# Substitutions in a nanobody against a Streptomyces carbohydrate-binding module

Our target was a glycosyl hydrolase family 98 putative carbohydrate-binding module domain-containing protein from Streptomyces.

Target sequence, possibly one domain of the protein: MSDLGYDVTGDGTRPEIQLGESSWVWQRYGMSIDGKQYARGVTVHGDSSVTIALNRQCTAYDALAGVDDMTLGLGKVSFSVYADGVRLWHSGTVRGNDPAVPVHVNLTGRRTVRLVVQPHGGLLDRAALADWAESRFTCR

Starting nanobody, numbered sequentially along the chain: ELQLVESGGGLVQAGGSLTVSCAASGRGFSEYILGWSRQAPGKERELVAGINPNGEIFYADTVKGRFTISRDNAKNTLYLQMNSLKPEDTAMYYCAAKLVGPDPSGRYYWGQGTQVTVSG

Computed backbone of the complex, before any changes:
């Protein structure tokens, strides 16, 4: 996911982040959740949505979801994965200093996927940093 | 273990500037994620800015463009330069550190805080 292009820069043959349908995304080559380092992924806010066009070319999404350590232990959020408007996966509550939660989602035949993070507490959880670490699409 | 002591807080007029510092004692300062949080009376603690060992920096939207975080690994010191201060920036400012590495099970270390009061 850290290597994905945007729909304004892509050629339509790979999964693309749809800018007009997505919140702020920080594509990274290193992040830390509960003191454990991950080589790549994306960081988003604790109130975010990222839409990726799959063009039915993908079969799976995998990631490790968690609150980024740069949040200083202050975040409380939940993670969800939607495909074509249907929620396929949900983390429950994830806090700062919690271990990352594994994500496995079947995307066979799906046109779009939406990666959603929702705050659970007050307004400060909306500004938390949340990671989809080691975020990977399996595509043909 | 890392111990953190903030300093440099005080009273400043709106539109003014102030730098707060966080002096660390202990080993491995350069390997820590460092950051600033703040807490105003009656409010929850708020993330202000963070910096990791690789030099990546994050700012909360409420301070972006006005505050600058930096670290000096030779002096074991974290800084927050605060410009264009507003009454809404009035808070106790805390520095924090978390050791990172290949699977460390660590806690955050926090300082005692330094008070910043913006009048006007």
């Amino acid at each position: 996911m850290s290597d994905l292009g945007y729909d304004v820069t892509g050629d339509g043959t790979r999964p693309e982040i749809q800018l007009g349908e997505s919140s702020w995304v920080w594509q990274r080559y290193g992040m830390s959740i509960d003191g454990k380092q991950y080589a790549r992924g994306v960081t988003v806010h604790g109130d975010s949505s990222v839409t990726i066009a799959l063009n039915r070319q993908c079969t799976a999404y995998d990631a490790l979801a968690g609150v980024d350590d740069m949040t200083l232990g202050l975040g409380k959020v939940s993670f969800s994965v939607y495909a074509d408007g249907v929620r396929l996966w949900h983390s429950g509550t994830v806090r700062g200093n919690d271990p990352a939660v594994p994500v496995h989602v079947n995307l066979t035949g799906r046109r779009t996927v939406r990666l959603v993070v929702q705050p659970h507490g007050g307004l400060l959880d909306r500004a938390a940093l949340a990671d989809w670490a080691e975020s990977r699409f399996t595509c043909r | 273990e890392l111990q953190l002591v903030e300093s440099g807080g005080g009273l400043v007029q709106a539109g003014g500037s102030l730098t707060v510092s966080c002096a660390a004692s202990g080993r491995g300062f350069s390997e820590y994620i460092l950051g600033w949080s703040r807490q105003a009376p009656g409010k929850e603690r708020e993330l202000v800015a963070g910096i990791n060992p690789n030099g990546e920096i994050f700012y909360a939207d409420t301070v972006k463009g006005r505050f600058t975080i930096s670290r000096d690994n030779a002096k074991n010191t974290l800084y927050l330069q605060m410009n264009s201060l507003k009454p809404e920036d009035t808070a106790m400012y805390y520095c924090a550190a978390k050791l990172v590495g290949p699977d460390p099970s660590g806690r955050y270390y926090w300082g005692q805080g330094t008070q910043v009061t913006v009048s006007g």

All structures and binding effects here were model predictions, and experiments might show something different.

## Step 1: G50L

We began in the binder's CDR2, where Gly50 just grazed target Met70. Leucine here was predicted to weaken binding sharply. The model could not place the variant reliably, which suggested too little room for the side chain. The starting design remained our parent sequence, the one on which the next substitution was made.

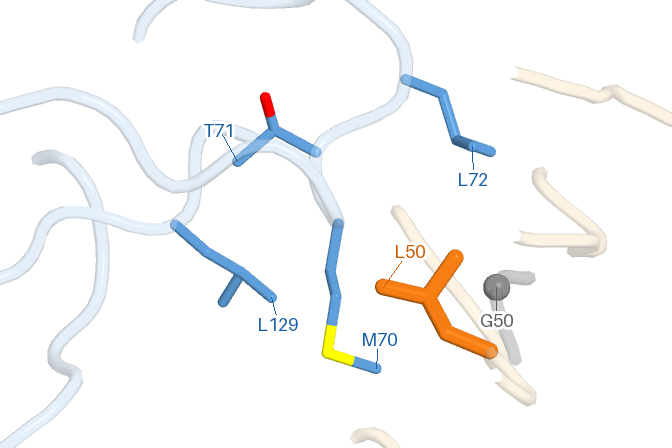
G50L beside target Met70, Thr71, Leu72 and Leu129, with the old residue in gray, the new one in orange and target residues in blue. Only one of the repeated predictions is pictured each time, with dashes for its possible hydrogen bonds; the description keeps to bonds found in a majority of the models.

## Step 2: P104N

Over in CDR3, binder Pro104 had no consistent contact with the target. With asparagine in its place, predicted binding was about the same. Asn104 brushed target Asp34, Gly35 and Lys36, apparently too lightly to matter, and proline stayed.

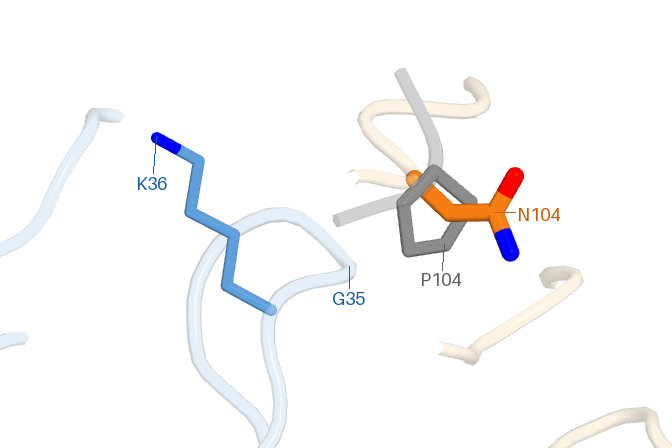
P104N near target Gly35 and Lys36.

## Step 3: E56Y

Now to a charged position. Binder Glu56, in CDR2, lay against target Trp26 and formed a salt bridge with target Arg28. Swapping it for tyrosine was expected to reduce affinity greatly, and no dependable complex emerged. A neutral ring could not preserve the charge pair, and its bulk may have added to the trouble. Glutamate was kept.

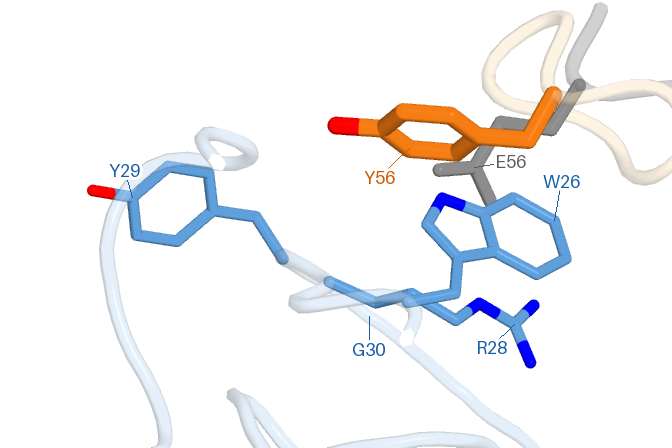
E56Y with target Trp26, Arg28, Tyr29 and Gly30.

## Step 4: G50H

Back at binder Gly50, with its faint contact to target Met70, the next substitution was histidine. By the model, this variant was far less likely to bind, and it was set aside. Its position on the target was uncertain. Histidine is more polar than leucine, so their shared result pointed toward size as the difficulty.

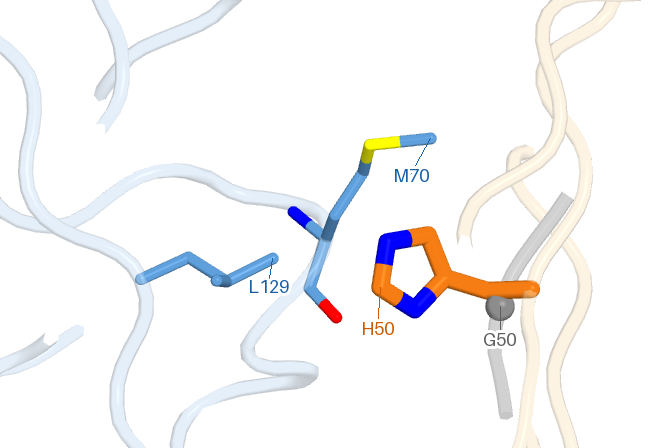
G50H alongside target Met70 and Leu129.

## Step 5: G35F

The binder had another glycine, Gly35 in CDR1, only just within reach of target Leu72. Phenylalanine there was predicted to weaken binding severely, with no trustworthy bound arrangement. You might expect an aromatic ring to suit a leucine neighbor, but it needs space, and the target probably filled that space already. Glycine remained.

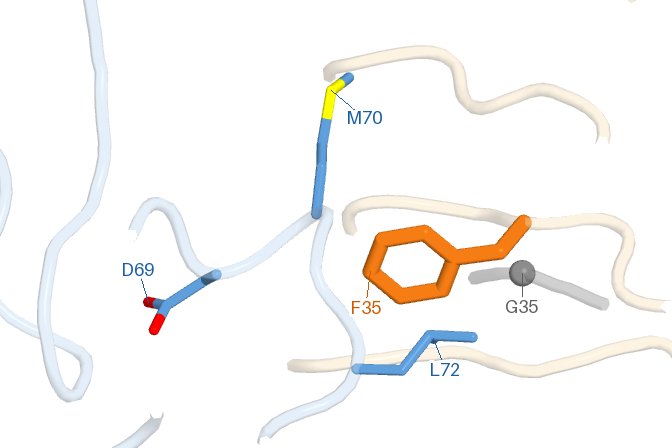
Binder G35F near target Asp69, Met70 and Leu72.

## Step 6: F58D

Binder Phe58, in CDR2, rested against target Leu129. Changing it to aspartate was expected to reduce affinity by a wide margin, so the parent sequence stood. The model offered no reliable complex to inspect. The likely cost was twofold: losing the ring's hydrophobic contact and putting a charge beside a nonpolar side chain.

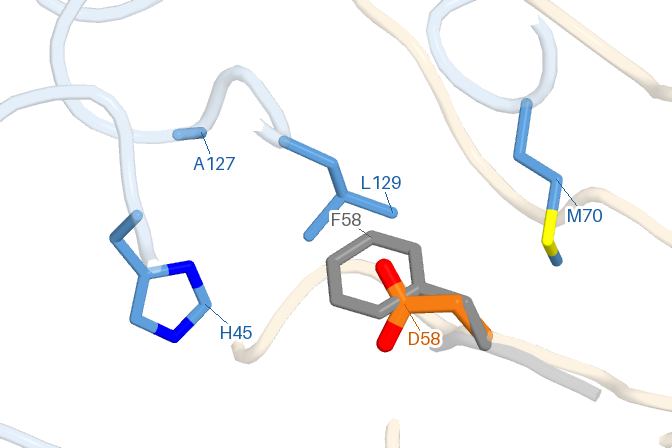
F58D with target His45, Met70, Ala127 and Leu129.

## Step 7: Y108F

Consider binder Tyr108, in CDR3. It hydrogen-bonded to the backbone of target Asp69 and Gly73, and lay against target Leu72, Gly73 and Asn97. Substituting phenylalanine removed only its hydroxyl. That was predicted to strengthen binding, and the variant became the parent sequence.

Phe108 sat against target Asp69, Leu72 and Gly73, while binder Lys98 gained a salt bridge to target Asp34. Why would giving up hydrogen bonds help? A hydroxyl must shed water to enter an interface, and these bonds may not have repaid that cost. The new charge pair may also have contributed.

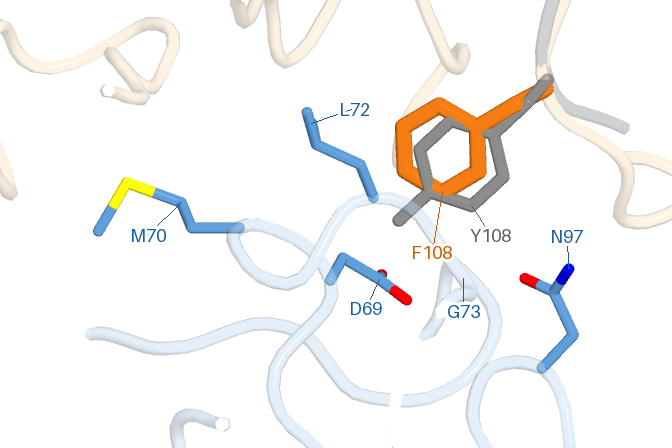
Y108F among target Asp69, Met70, Leu72, Gly73 and Asn97.

## Step 8: G35Y

On this parent sequence, tyrosine replaced binder Gly35, which skimmed target Leu72. The model judged the variant much less likely to bind and could not settle on a placement. As with phenylalanine, crowding seemed the simplest explanation, and the substitution was dropped.

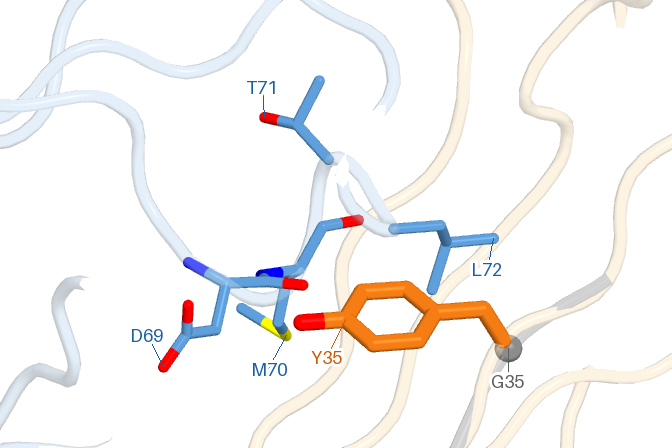
Binder G35Y, laid onto the earlier design's pose, with target Asp69, Met70, Thr71 and Leu72.

## Step 9: G50D

Next, aspartate took the place of binder Gly50, at the edge of target Met70. A large reduction in affinity was expected, and no convincing complex was found. Hydrophobic, aromatic and acidic side chains had now fared alike here. Glycine, which stayed, probably allowed a close approach or a backbone shape that the others could not.

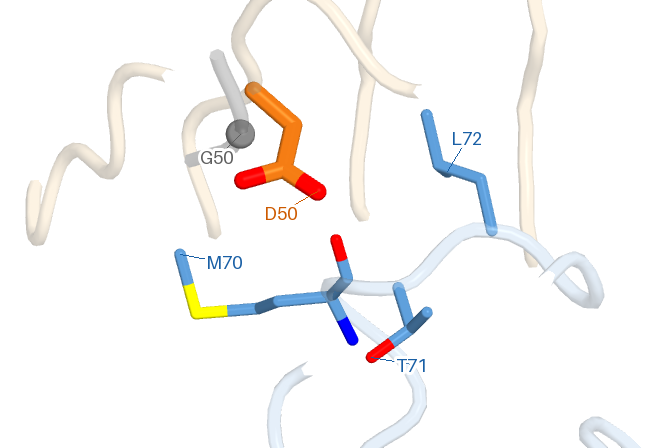
G50D next to target Met70, Thr71 and Leu72.

## Step 10: I51V

One position along, binder Ile51 had only a glancing contact with target Met70. Shortening it to valine left expected affinity essentially unchanged. Valine made the same faint contact, so the missing carbon seemed to matter little. The parent sequence kept isoleucine.

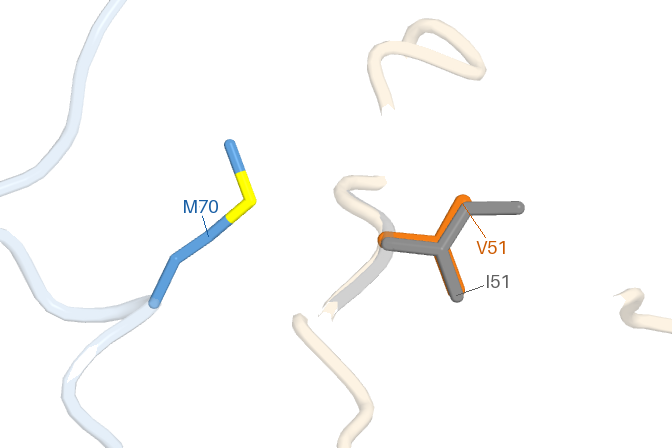
I51V with target Met70.

## Step 11: E56D

This step returned to binder Glu56, the partner of target Trp26 and Arg28, and made it aspartate. By the model, the variant was about as likely to bind as its parent. Asp56 preserved both the tryptophan contact and the salt bridge, suggesting that the charge mattered more than the exact reach. With no clear gain, glutamate stayed.

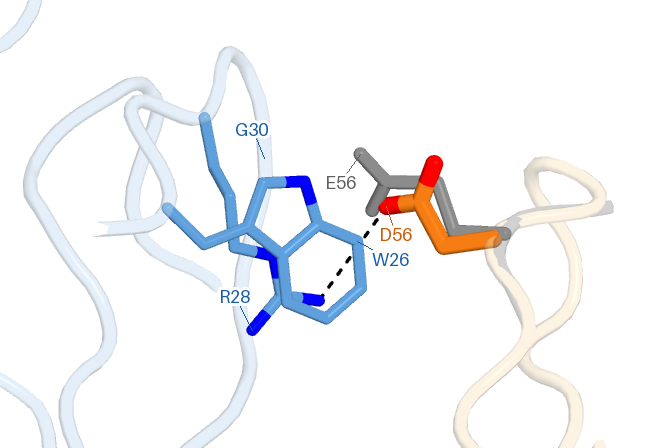
E56D beside target Trp26, Arg28 and Gly30.

## Step 12: K98L

Binder Lys98, in CDR3, lay along target Asp34 and Asp69, with a salt bridge to Asp34 and a hydrogen bond to target Asn97. Leucine in its place was predicted to weaken binding drastically and was not kept. The bound arrangement became uncertain. Leucine offered hydrocarbon but no charged amino group, which this acidic patch presumably favored.

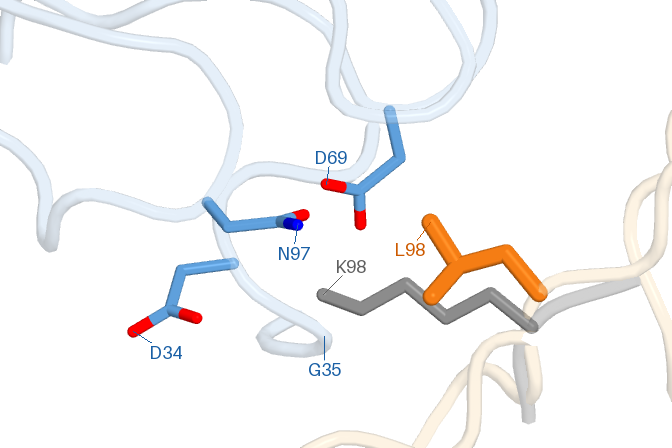
K98L with target Asp34, Gly35, Asp69 and Asn97.

## Step 13: E56K

Then came lysine for binder Glu56, which touched target Trp26 and paired with target Arg28. Expected affinity fell steeply, and the model found no reliable way to seat the binder. The substitution would have brought two positive charges together, a plausible source of repulsion. Glutamate again remained.

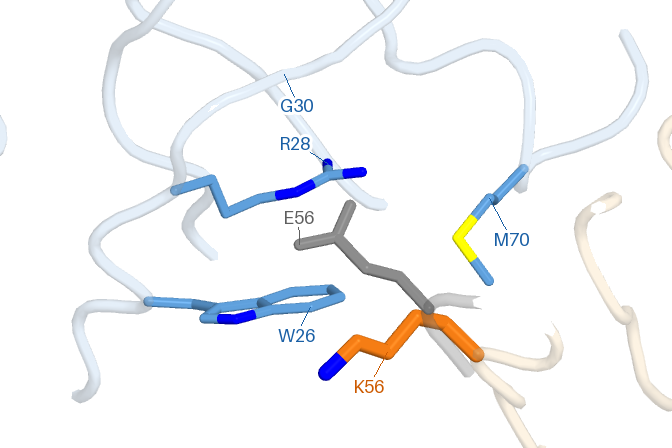
E56K near target Trp26, Arg28, Gly30 and Met70.

## Step 14: I57V

Next door in CDR2, binder Ile57 made marginal contact with target Trp26. Valine there was predicted neither to strengthen nor to weaken binding appreciably. The contact stayed marginal, as you would expect of a position that contributed little, and isoleucine was retained.

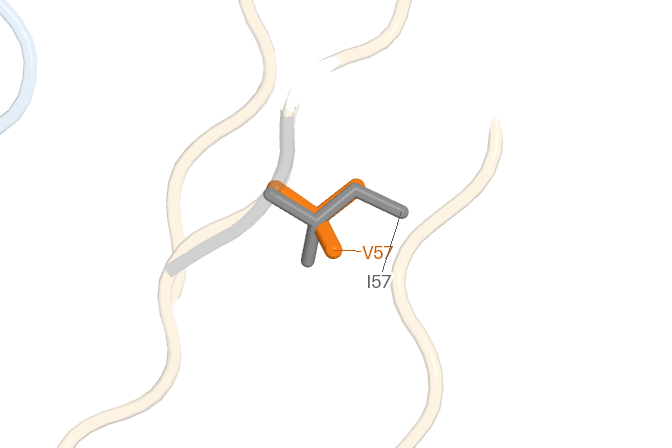
I57V, with no target residue close enough to be drawn.

## Step 15: F58Y

At binder Phe58, whose ring leaned on target Leu129, this step added a hydroxyl to make tyrosine. The substitution was expected to enhance affinity, and it joined Y108F in the parent sequence.

Tyr58 kept target Leu129 and also reached target Trp24 and Trp26. Meanwhile Leu47, in the binder's framework, gained contact with that same Leu129. Taken with the aspartate result, this suggested that the patch favored an aromatic ring, and that tyrosine fitted it more fully.

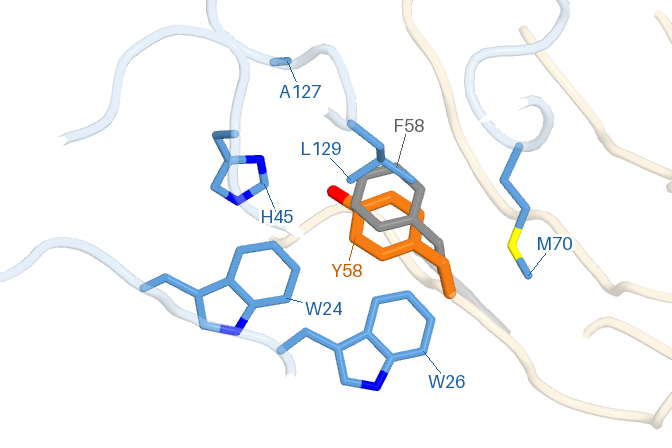
F58Y among target Trp24, Trp26, His45, Met70, Ala127 and Leu129.

## Step 16: P104L

By now binder Pro104 had settled against the target's Gly35. Replacing it with leucine made the design less likely to bind, by the model, so proline stayed.

Leu104 only grazed target Asp34, Gly35 and Lys36. Elsewhere, binder Lys98 gained a salt bridge to target Asp69, binder Val100 met target Ser32, and binder Gly101 formed a backbone-to-backbone hydrogen bond with target Gln37. Those gains did not explain the outcome. Since asparagine had been tolerated on an earlier parent, perhaps the problem was a greasy side chain beside a polar surface.

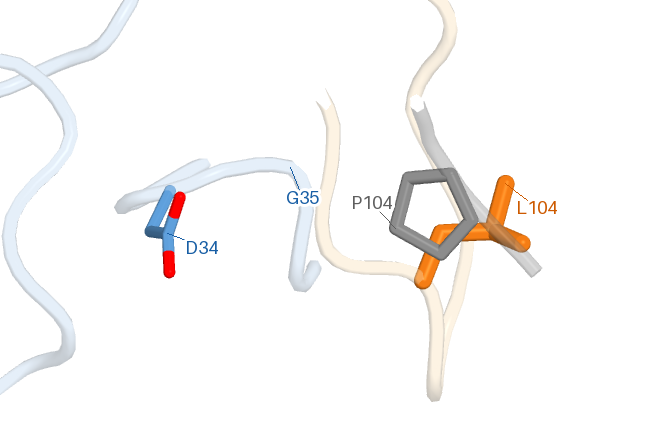
P104L near target Asp34 and Gly35.

## Step 17: I33V

In CDR1, binder Ile33 sat against target Asp69 and Met70. Trimming it to valine was predicted to strengthen binding, and the substitution was carried forward.

Val33 kept the same partners, but contacts shifted elsewhere. Binder Tyr58 gained target Met70, binder Val100 moved from target Gly35 to Ser32, and the backbone of binder Gly106 hydrogen-bonded to target Asn97. Binder Asn52 lost target Met70, and binder Pro104 lost target Gly35. The smaller side chain may have let the loops settle more comfortably, though no single contact clearly accounted for the gain.

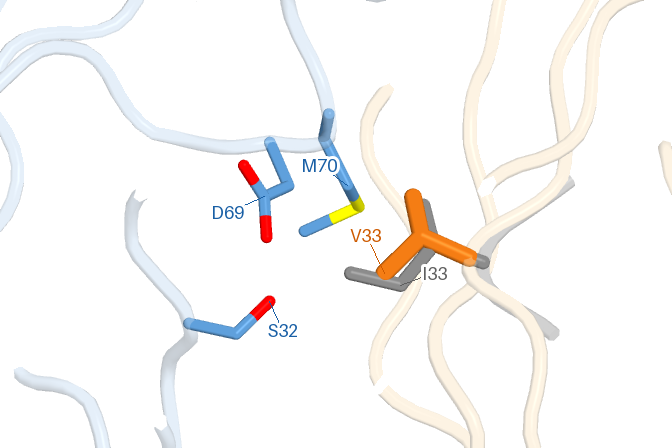
I33V with target Ser32, Asp69 and Met70.

## Step 18: K98L

With Tyr58 and Val33 in the parent sequence, leucine again replaced binder Lys98. The lysine still touched target Asp34 and Asp69, with its salt bridge to Asp34 and hydrogen bond to target Asn97. The substitution was expected to reduce affinity heavily and was discarded.

This time we had a complex to examine. Leu98 retained only the contact with target Asp69. Binder Glu44 lost its hydrogen bonds to the backbone of target Leu123 and Leu124, and binder Glu56 slipped off target Trp26, although binder Pro104 regained target Gly35. Losing the lysine's polar links apparently unsettled distant parts of the interface too.

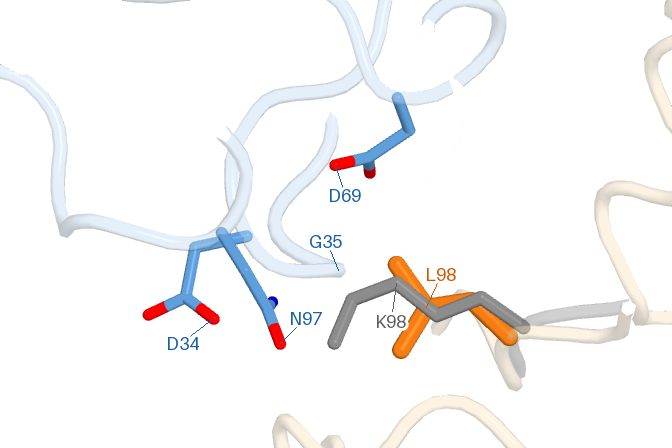
K98L beside target Asp34, Gly35, Asp69 and Asn97.

## The design with I33V, F58Y and Y108F

The best design of the series was the parent sequence from step 17. By the model, it was far more likely to bind than the starting nanobody, and its interface was predicted with confidence.

Final sequence: ELQLVESGGGLVQAGGSLTVSCAASGRGFSEYVLGWSRQAPGKERELVAGINPNGEIYYADTVKGRFTISRDNAKNTLYLQMNSLKPEDTAMYYCAAKLVGPDPSGRFYWGQGTQVTVSG

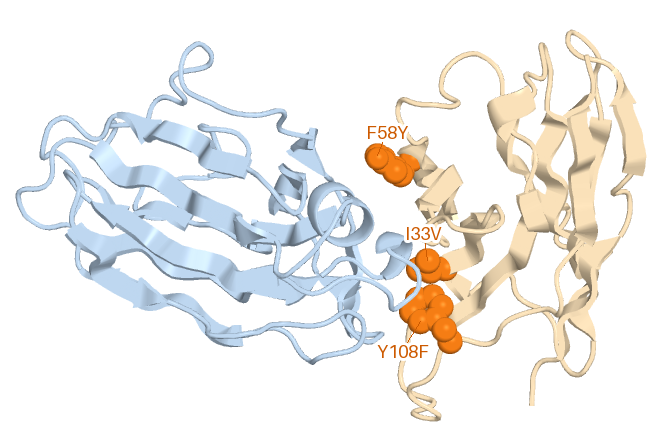
The whole final complex, with the target in pale blue, the binder in pale orange and the side chains of I33V, F58Y and Y108F as orange spheres.

So what did this target want from a binder? First, the predictions favored close nonpolar packing along target residues Asp69 to Leu74, supplied by binder Val33, Leu47, Ala96, Phe108 and Trp110, with binder Arg45 also against Leu74. Valine was preferred to isoleucine at 33, and phenylalanine to tyrosine at 108. At 58 the preference reversed: in the final complex, tyrosine touched target Trp24, Trp26, Met70 and Leu129 and hydrogen-bonded to target His45.

Second, they favored complementary charges: an acid at binder position 56, either glutamate or aspartate, facing target Arg28, and lysine at binder position 98, facing target Asp34 and Asn97. Binder Glu44, Val100, Gly101 and Gly106 added contacts, though no substitution tested them.

Third, they favored leaving glycine at binder positions 35 and 50, while 51 and 57 accepted valine as readily as isoleucine. The things to avoid, on these predictions, were aromatic rings at 35, added bulk at 50, tyrosine or lysine at 56, aspartate at 58, and leucine at 98 or, less severely, at 104.